Scientist: The target is a Streptomyces killer toxin-like beta/gamma crystallin domain-containing protein.

Target sequence: MFRKFMTAATTLAAASALVVGLPATQASAAAIQKVACKNRTDFLKITSIDPRTPQTCFANAGSMPVGIIGVSHVSSGNNAGYLVYRRILDKNDHRYYFGKWHNKPVNLAGVFRVVIY

Starting minibinder: QHMTRAELERKAERLDREILKFLRDPRRRFGPNLTDAEVFRIIKSGAVPEREVKRFYKLLDQMRDVMRALA

Computed backbone of the complex, before any changes:
């Protein structure tokens, strides 16, 4: 009789669909973005010497281009990652790495990418 | 249009010196241990003449443009 093995084949196909469809993929879809700092301490906060835009805050994992000159302080909050920056006389990109709760003065002439793990 | 890389580097060095000179002035007048936030408050408060603040903003804009061109 054929009916019992037919149900086993159906459950195998359903198991494959479940692996594709659910929650880990949705959780990882959040993208790095600029956010309002709002006196939060858990964002990555980058301080510039430009008083018109003195602080820029970031949330979520990912990588995004930026253009921040004269970076004077990095407060990483609940974030680890790195900044891609340049010095005035150096043709190479450099990385400034930070762990969670990093809170240090820096001197980065131009920051052109933010990466949060 | 076109500056050579060497010309851009020299301009960036001049702009950096002028920017740092501007930022040192509030610390000389109001205290050497001011944070950047305190310096920014002084600049925006009207304690620095508006003409000098506008020049500072122009230096920052030029520096951003030069650093992008070097990138």
């Amino acid at each position: 009789m054929f009916r019992k093995f037919m149900t086993a084949a159906t459950t195998l196909a359903a198991a494959s669909a479940l692996v594709v469809g659910l929650p880990a993929t949705q959780a990882s879809a959040a993208a790095i973005q600029k956010v309002a700092c709002k006196n939060r301490t858990d964002f990555l906060k980058i301080t510039s010497i430009d008083p018109r835009t003195p602080q820029t805050c970031f949330a979520n994992a990912g990588s995004m281009p930026v253009g921040i000159i004269g970076v004077s302080h990095v407060s990483s909050g609940n974030n680890a990652g790195y900044l891609v920056y340049r010095r005035i006389l150096d043709k190479n990109d450099h990385r400034y790495y930070f762990g969670k709760w990093h809170n240090k003065p820096v001197n980065l002439a131009g920051v052109f990418r933010v990466v949060i793990y | 249009q076109h500056m050579t890389r060497a010309e851009l580097e020299r301009k960036a060095e001049r702009l950096d010196r002028e920017i740092l000179k501007f930022l040192r002035d509030p610390r000389r007048r109001f205290g050497p241990n001011l944070t950047d936030a305190e310096v920014f408050r002084i600049i925006k408060s009207g304690a620095v003449p508006e003409r000098e603040v506008k020049r500072f903003y122009k230096l920052l804009d030029q520096m951003r443009d030069v650093m992008r061109a070097l990138a």

Colleague: All the structures and binding effects we discuss are computed predictions; none has been measured.

Scientist: What does F56S, in the binder's third helix, do?

Colleague: The modelled interface deteriorates sharply. The binder's Phe56 rests against Pro51 in a target loop, and with serine there the binder has no reliable placement. Aromatic rings stack well on proline, and serine is probably too small to replace that surface.

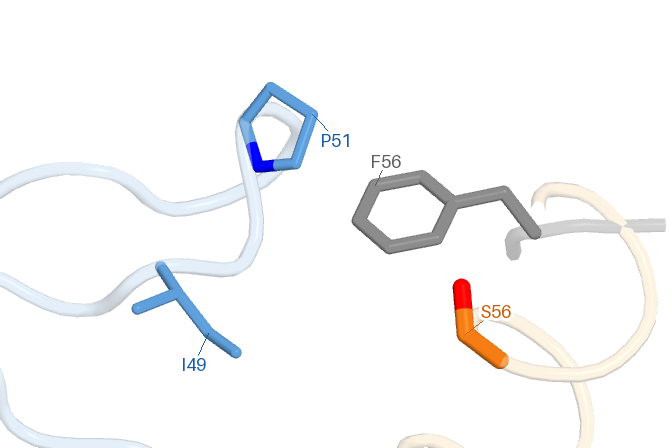
Position 56 of the binder in F56S, near target Ile49 and Pro51, with the old side chain gray, the new one orange and target residues blue. Throughout, dashed lines are the polar contacts of just the one model drawn; the text goes by what most predictions agree on, which may be fewer bonds.

Scientist: And L60E, one turn along the same helix?

Colleague: That brings a large deterioration in the modelled interface. Leu60 lies against the target's Ile49 and Asp50, whereas the mutant cannot be docked with confidence. A likely reason is that glutamate puts a negative charge beside both a hydrophobic side chain and another acid.

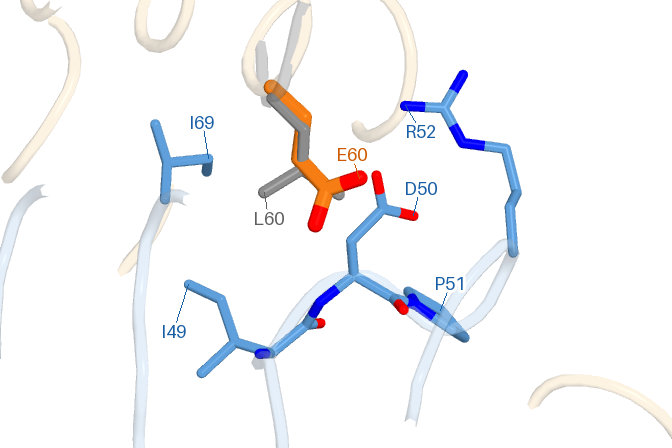
L60E overlaid on the parent's pose, with target Ile49, Asp50 and Ile69.

Scientist: How about L60F?

Colleague: The modelled interface again deteriorates badly, and no dependable arrangement emerges. Phenylalanine is hydrophobic, so that property alone is not enough. I infer that the space by target Ile49 and Asp50 suits leucine's size and shape better than a broad, rigid ring.

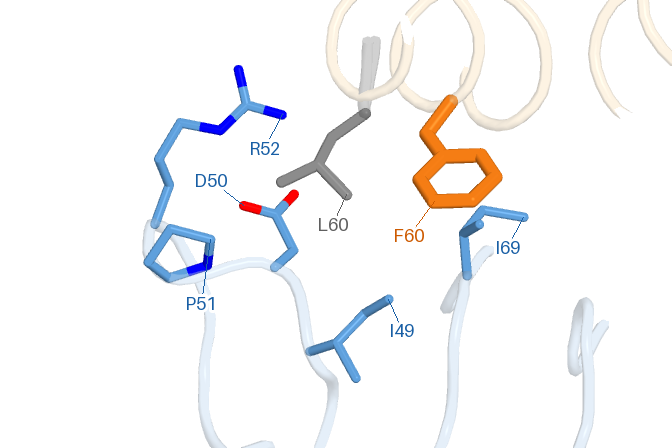
L60F among target Ile49, Asp50, Pro51 and Ile69.

Scientist: What happens with Y57V, also in the third helix?

Colleague: It causes the modelled interface to deteriorate greatly. Tyr57 covers the target's Pro51 and Arg52, but with valine the binding position is uncertain. A short, branched side chain probably cannot span those residues, and valine is also less comfortable in a helix.

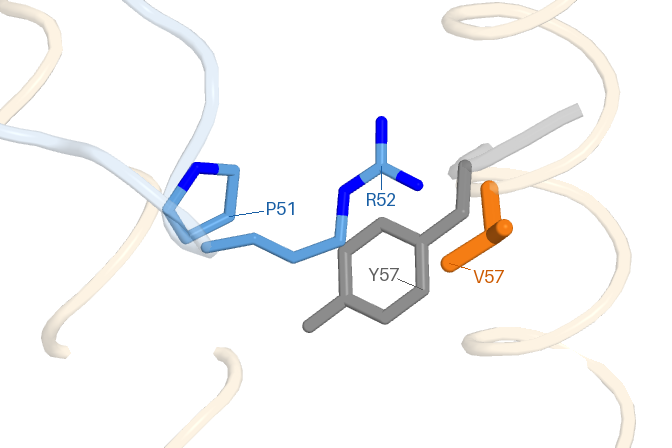
Y57V superimposed on the parent's pose beside target Pro51 and Arg52.

Scientist: Suppose we take Y57Q+R64S.

Colleague: The modelled interface deteriorates severely, leaving no trustworthy pose. Glutamine removes the ring that meets target Pro51 and Arg52. Serine removes a positive charge near Arg52, which might help, but it is much shorter than Arg64, which touches target Ile69. The result fits a need for Tyr57, though we cannot divide the blame between the mutations.

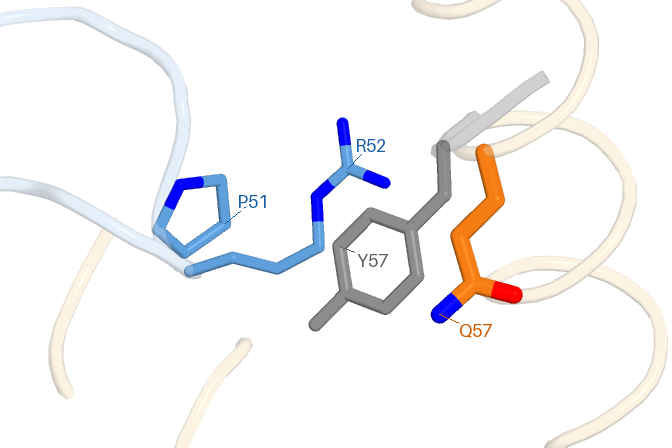
Y57Q from the double mutant, placed on the parent's pose with target Pro51 and Arg52.

Scientist: What about F56Y?

Colleague: The modelled interface improves greatly, and this mutant becomes the parent. Tyr56 keeps the ring against target Pro51 and adds a hydrogen bond to the backbone of target Ile49. Its hydroxyl plausibly fixes the position of a ring that already fits. Farther along, the binder's Met67 trades target Ile69 for Gly110, and its Arg64 is no longer close to the like charge of Arg52.

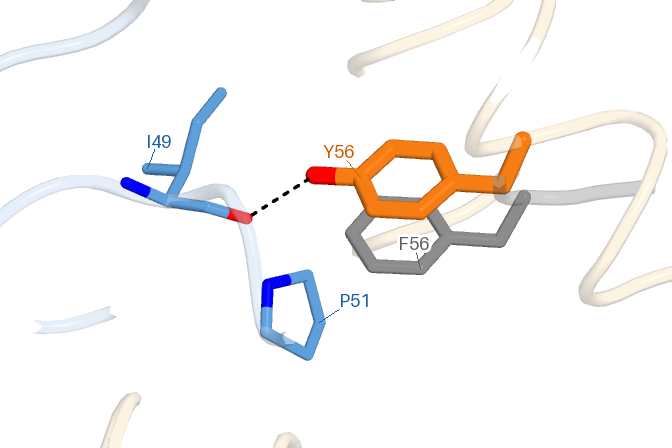
F56Y alongside target Ile49 and Pro51.

Scientist: With Tyr56 in place, how does F40N in the second helix fare?

Colleague: There is a steep deterioration in the modelled interface. Phe40 lies on target Ser48 and Ile49, while Asn40 finds no lasting partner. The binder also loses the contacts of Lys44 with Pro51, Met67 with Gly110 and Arg68 with Phe112. Although its Ala71 now reaches Phe112, its Arg64 is back near Arg52. Removing the ring seems to shift how this parent sits.

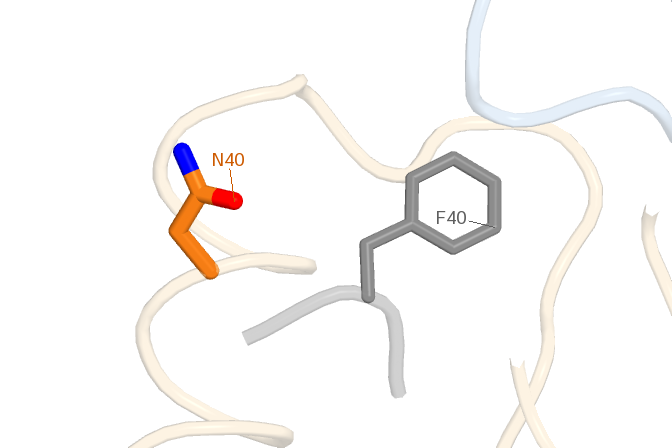
F40N with the earlier binder overlaid on the mutant's pose, and no target residue within drawing range.

Scientist: And I43S, in the same helix?

Colleague: The modelled interface deteriorates drastically. Ile43 is another of the side chains gathered around target Pro51, and the serine mutant has no well-defined docking position. A small polar group probably leaves a gap in that hydrophobic enclosure.

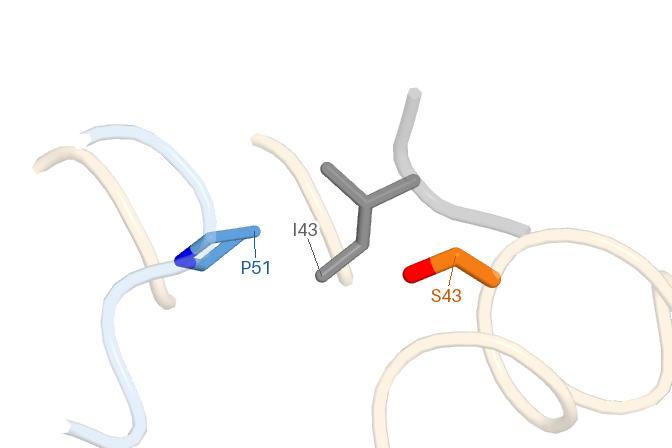
I43S next to target Pro51.

Scientist: What comes of M67R, near the end of the third helix?

Colleague: A major deterioration of the modelled interface, with no convincing pose. Met67 nestles among the target's Arg86, Ala109, Gly110 and Phe112. Methionine is flexible and uncharged, whereas arginine would bring a bulky positive group into a largely nonpolar spot beside Arg86. Both crowding and repulsion could contribute.

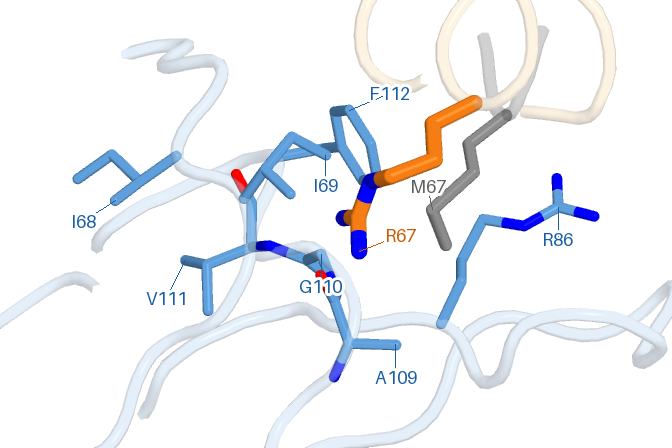
M67R laid onto the parent's pose, surrounded by target Arg86, Ala109, Gly110 and Phe112.

Scientist: In the first helix, what does E13L do?

Colleague: The modelled interface improves, so Leu13 joins Tyr56 in the parent. Both the old glutamate and the new leucine touch target Leu89. The partner is the same, but a hydrophobic side chain presumably matches it better than a carboxylate, which prefers to stay in water.

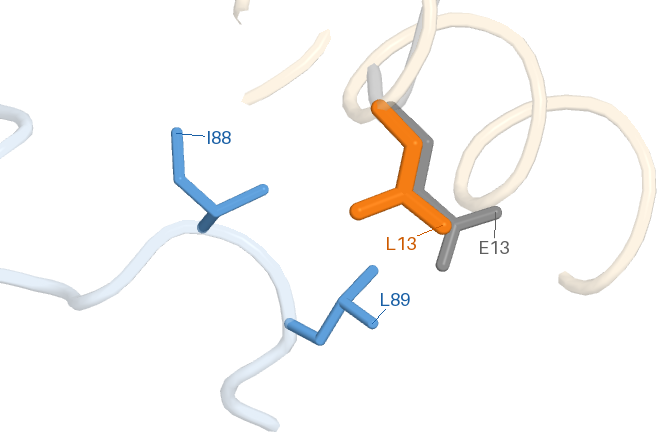
E13L near target Ile88 and Leu89.

Scientist: How does I43V compare with that parent?

Colleague: Here the modelled interface deteriorates. Valine is just one carbon smaller than isoleucine, yet it no longer holds the contact with target Pro51. Elsewhere the binder's Leu70 gains a backbone hydrogen bond to target Arg86, while its Arg5 approaches that same positive residue. Taken with the serine mutant, this suggests that position 43 needs reach as well as hydrophobicity.

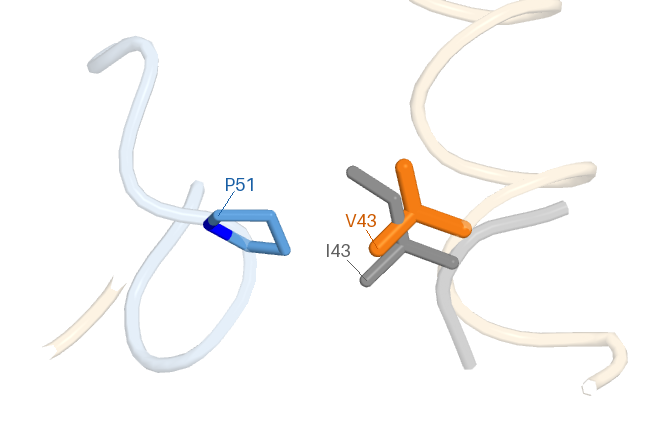
I43V in relation to target Pro51.

Scientist: What about F40N+M67L?

Colleague: The pair makes the modelled interface deteriorate. Phe40 in this parent spans target Ser48, Ile49, Pro51 and Pro54; Asn40 retains only Pro51 as a packing partner but hydrogen-bonds to the Ser48 backbone. Leu67 keeps target Ala109 and Phe112, loses Gly110, and meets Arg86 through a backbone hydrogen bond in place of packing. The binder's Leu13 picks up Ile88 and its Leu60 picks up Ile69, while its Glu9 leaves Leu89. Reduced coverage at the mutated sites may be the cost, but neither mutation can be singled out.

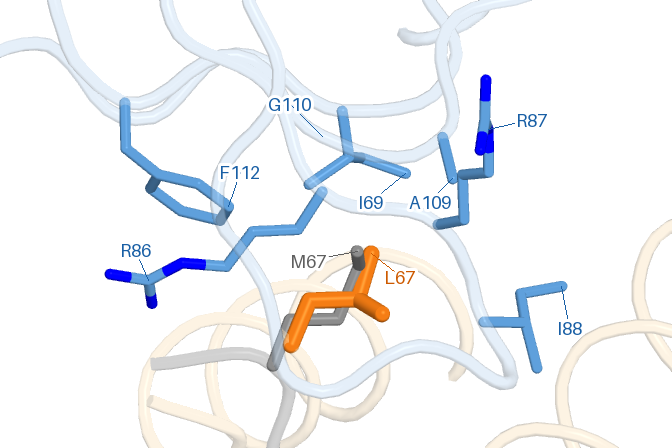
M67L from the double mutant, with target Arg86, Ala109, Gly110 and Phe112.

Scientist: And K44R, in the second helix?

Colleague: The modelled interface deteriorates with that mutation. Lys44 both touches target Pro51 and hydrogen-bonds to its backbone. Arg44 keeps the packing but loses the bond, so its broader tip apparently fits this setting less well, despite having the same charge.

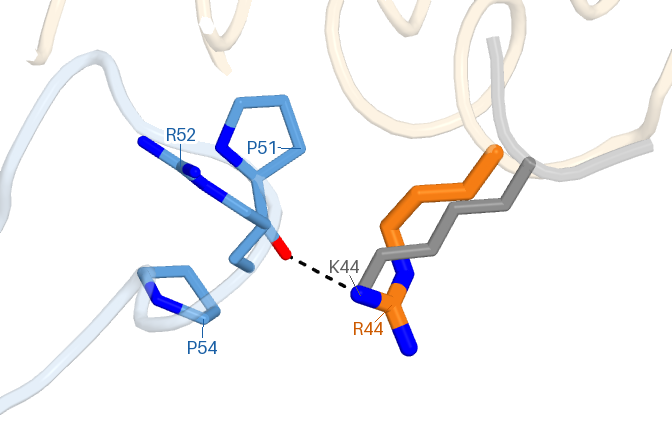
K44R by target Pro51, Arg52 and Pro54.

Scientist: What is the effect of E9D, in the first helix?

Colleague: The modelled interface is essentially unchanged, and the parent keeps Glu9. Either acid touches target Leu89, which suggests that this contact tolerates a shorter side chain.

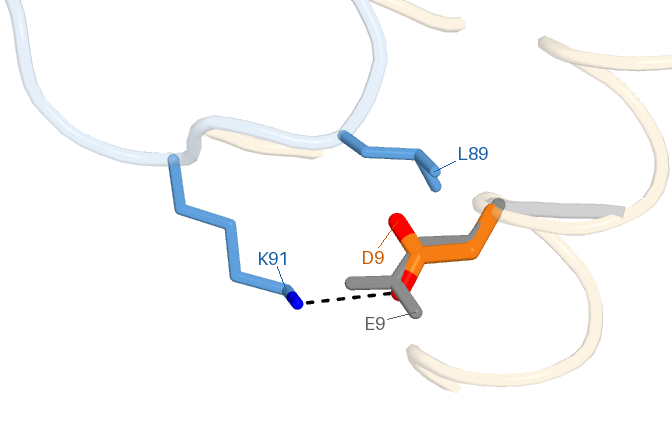
E9D with target Leu89 and Lys91.

Scientist: How does F40N+K44R turn out?

Colleague: The modelled interface improves, and both mutations enter the parent. Asn40 gives up Phe40's contact with target Pro54 but stays against Ile49 and Pro51 and hydrogen-bonds to the Ser48 backbone. Arg44 rests on Pro51, again without lysine's hydrogen bond, and the binder's Asp36 gains contact with Ile49.

Each mutation was unfavorable alone, although F40N was assessed before Leu13 was present. They sit one helical turn apart, so perhaps the smaller asparagine lets the helix settle in a way that suits arginine. The contacts do not fully explain the dependence.

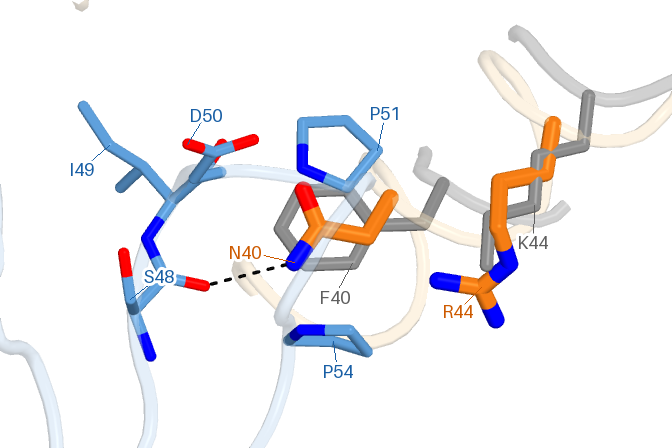
F40N+K44R along target Ser48, Ile49, Pro51 and Pro54.

Scientist: From there, what does V39I+M63L do?

Colleague: It leads to a deterioration of the modelled interface. Position 39, in the second helix, has no persistent target contact as either valine or isoleucine. In the third helix, Leu63 keeps methionine's contact with target Ile69 and adds Ile88, which the binder's Met67 now also touches. Those gains do not account for the outcome, and either mutation could be responsible.

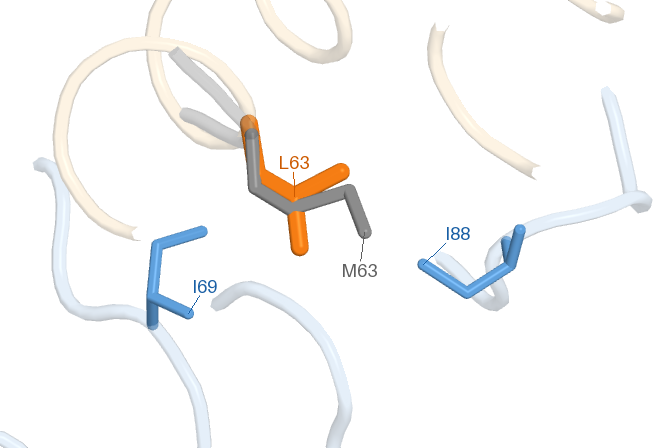
M63L from the double mutant, beside target Ile69 and Ile88.

Scientist: And N40Y?

Colleague: The modelled interface deteriorates heavily. Tyr40 touches target Ile49 but loses asparagine's hydrogen bond to the Ser48 backbone and its contact with Pro51. The binder's Asp36 also leaves Ile49, though its Leu13 gains Ile88. Since phenylalanine served in the Lys44 parents, I would not rule out rings generally; with Arg44 present, the compact amide seems to fit better.

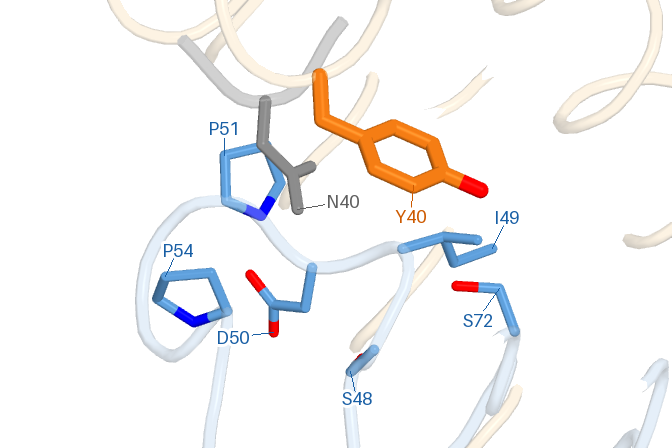
N40Y near target Ser48, Ile49 and Pro51.

Scientist: Which design comes out best overall?

Colleague: The one carrying E13L+F40N+K44R+F56Y. Its modelled interface is greatly improved over the start and is predicted with confidence.

Final sequence: QHMTRAELERKALRLDREILKFLRDPRRRFGPNLTDAEVNRIIRSGAVPEREVKRYYKLLDQMRDVMRALA

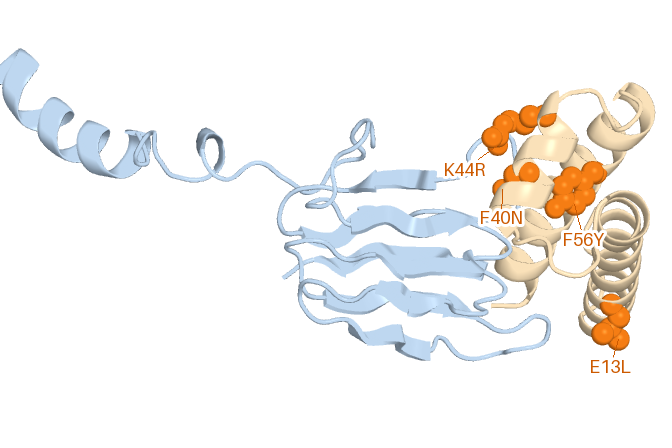
The whole final complex, with the target pale blue, the binder pale orange and side chains that differ from the start as orange spheres.

Scientist: So what does this target want from a binder?

Colleague: The predictions favor a close fit around the target stretch from Ser48 to Arg52. On the binder, that means isoleucine at 43 and tyrosines at 56 and 57 around Pro51, with leucine at 60 against Ile49 and Asp50. Backbone hydrogen bonds appear valuable here, from Tyr56 to Ile49 and from Asn40 to Ser48, but Asn40 is favored only in combination with Arg44. The binder's Asp61 also forms a salt bridge with Arg52, and its Asp36 a hydrogen bond with Ser72, though neither was varied.

Beyond that stretch, the predictions favor uncharged, hydrophobic side chains at binder positions 67 and 13: methionine among target Arg86, Ala109, Gly110 and Phe112, and leucine against Leu89. Position 9 accepts either acid. They argue against shrinking 43, 56 or 57, putting an acid or a ring at 60, placing arginine at 67, or using tyrosine at 40 beside Arg44. Positions 40 and 44 are best chosen as a pair.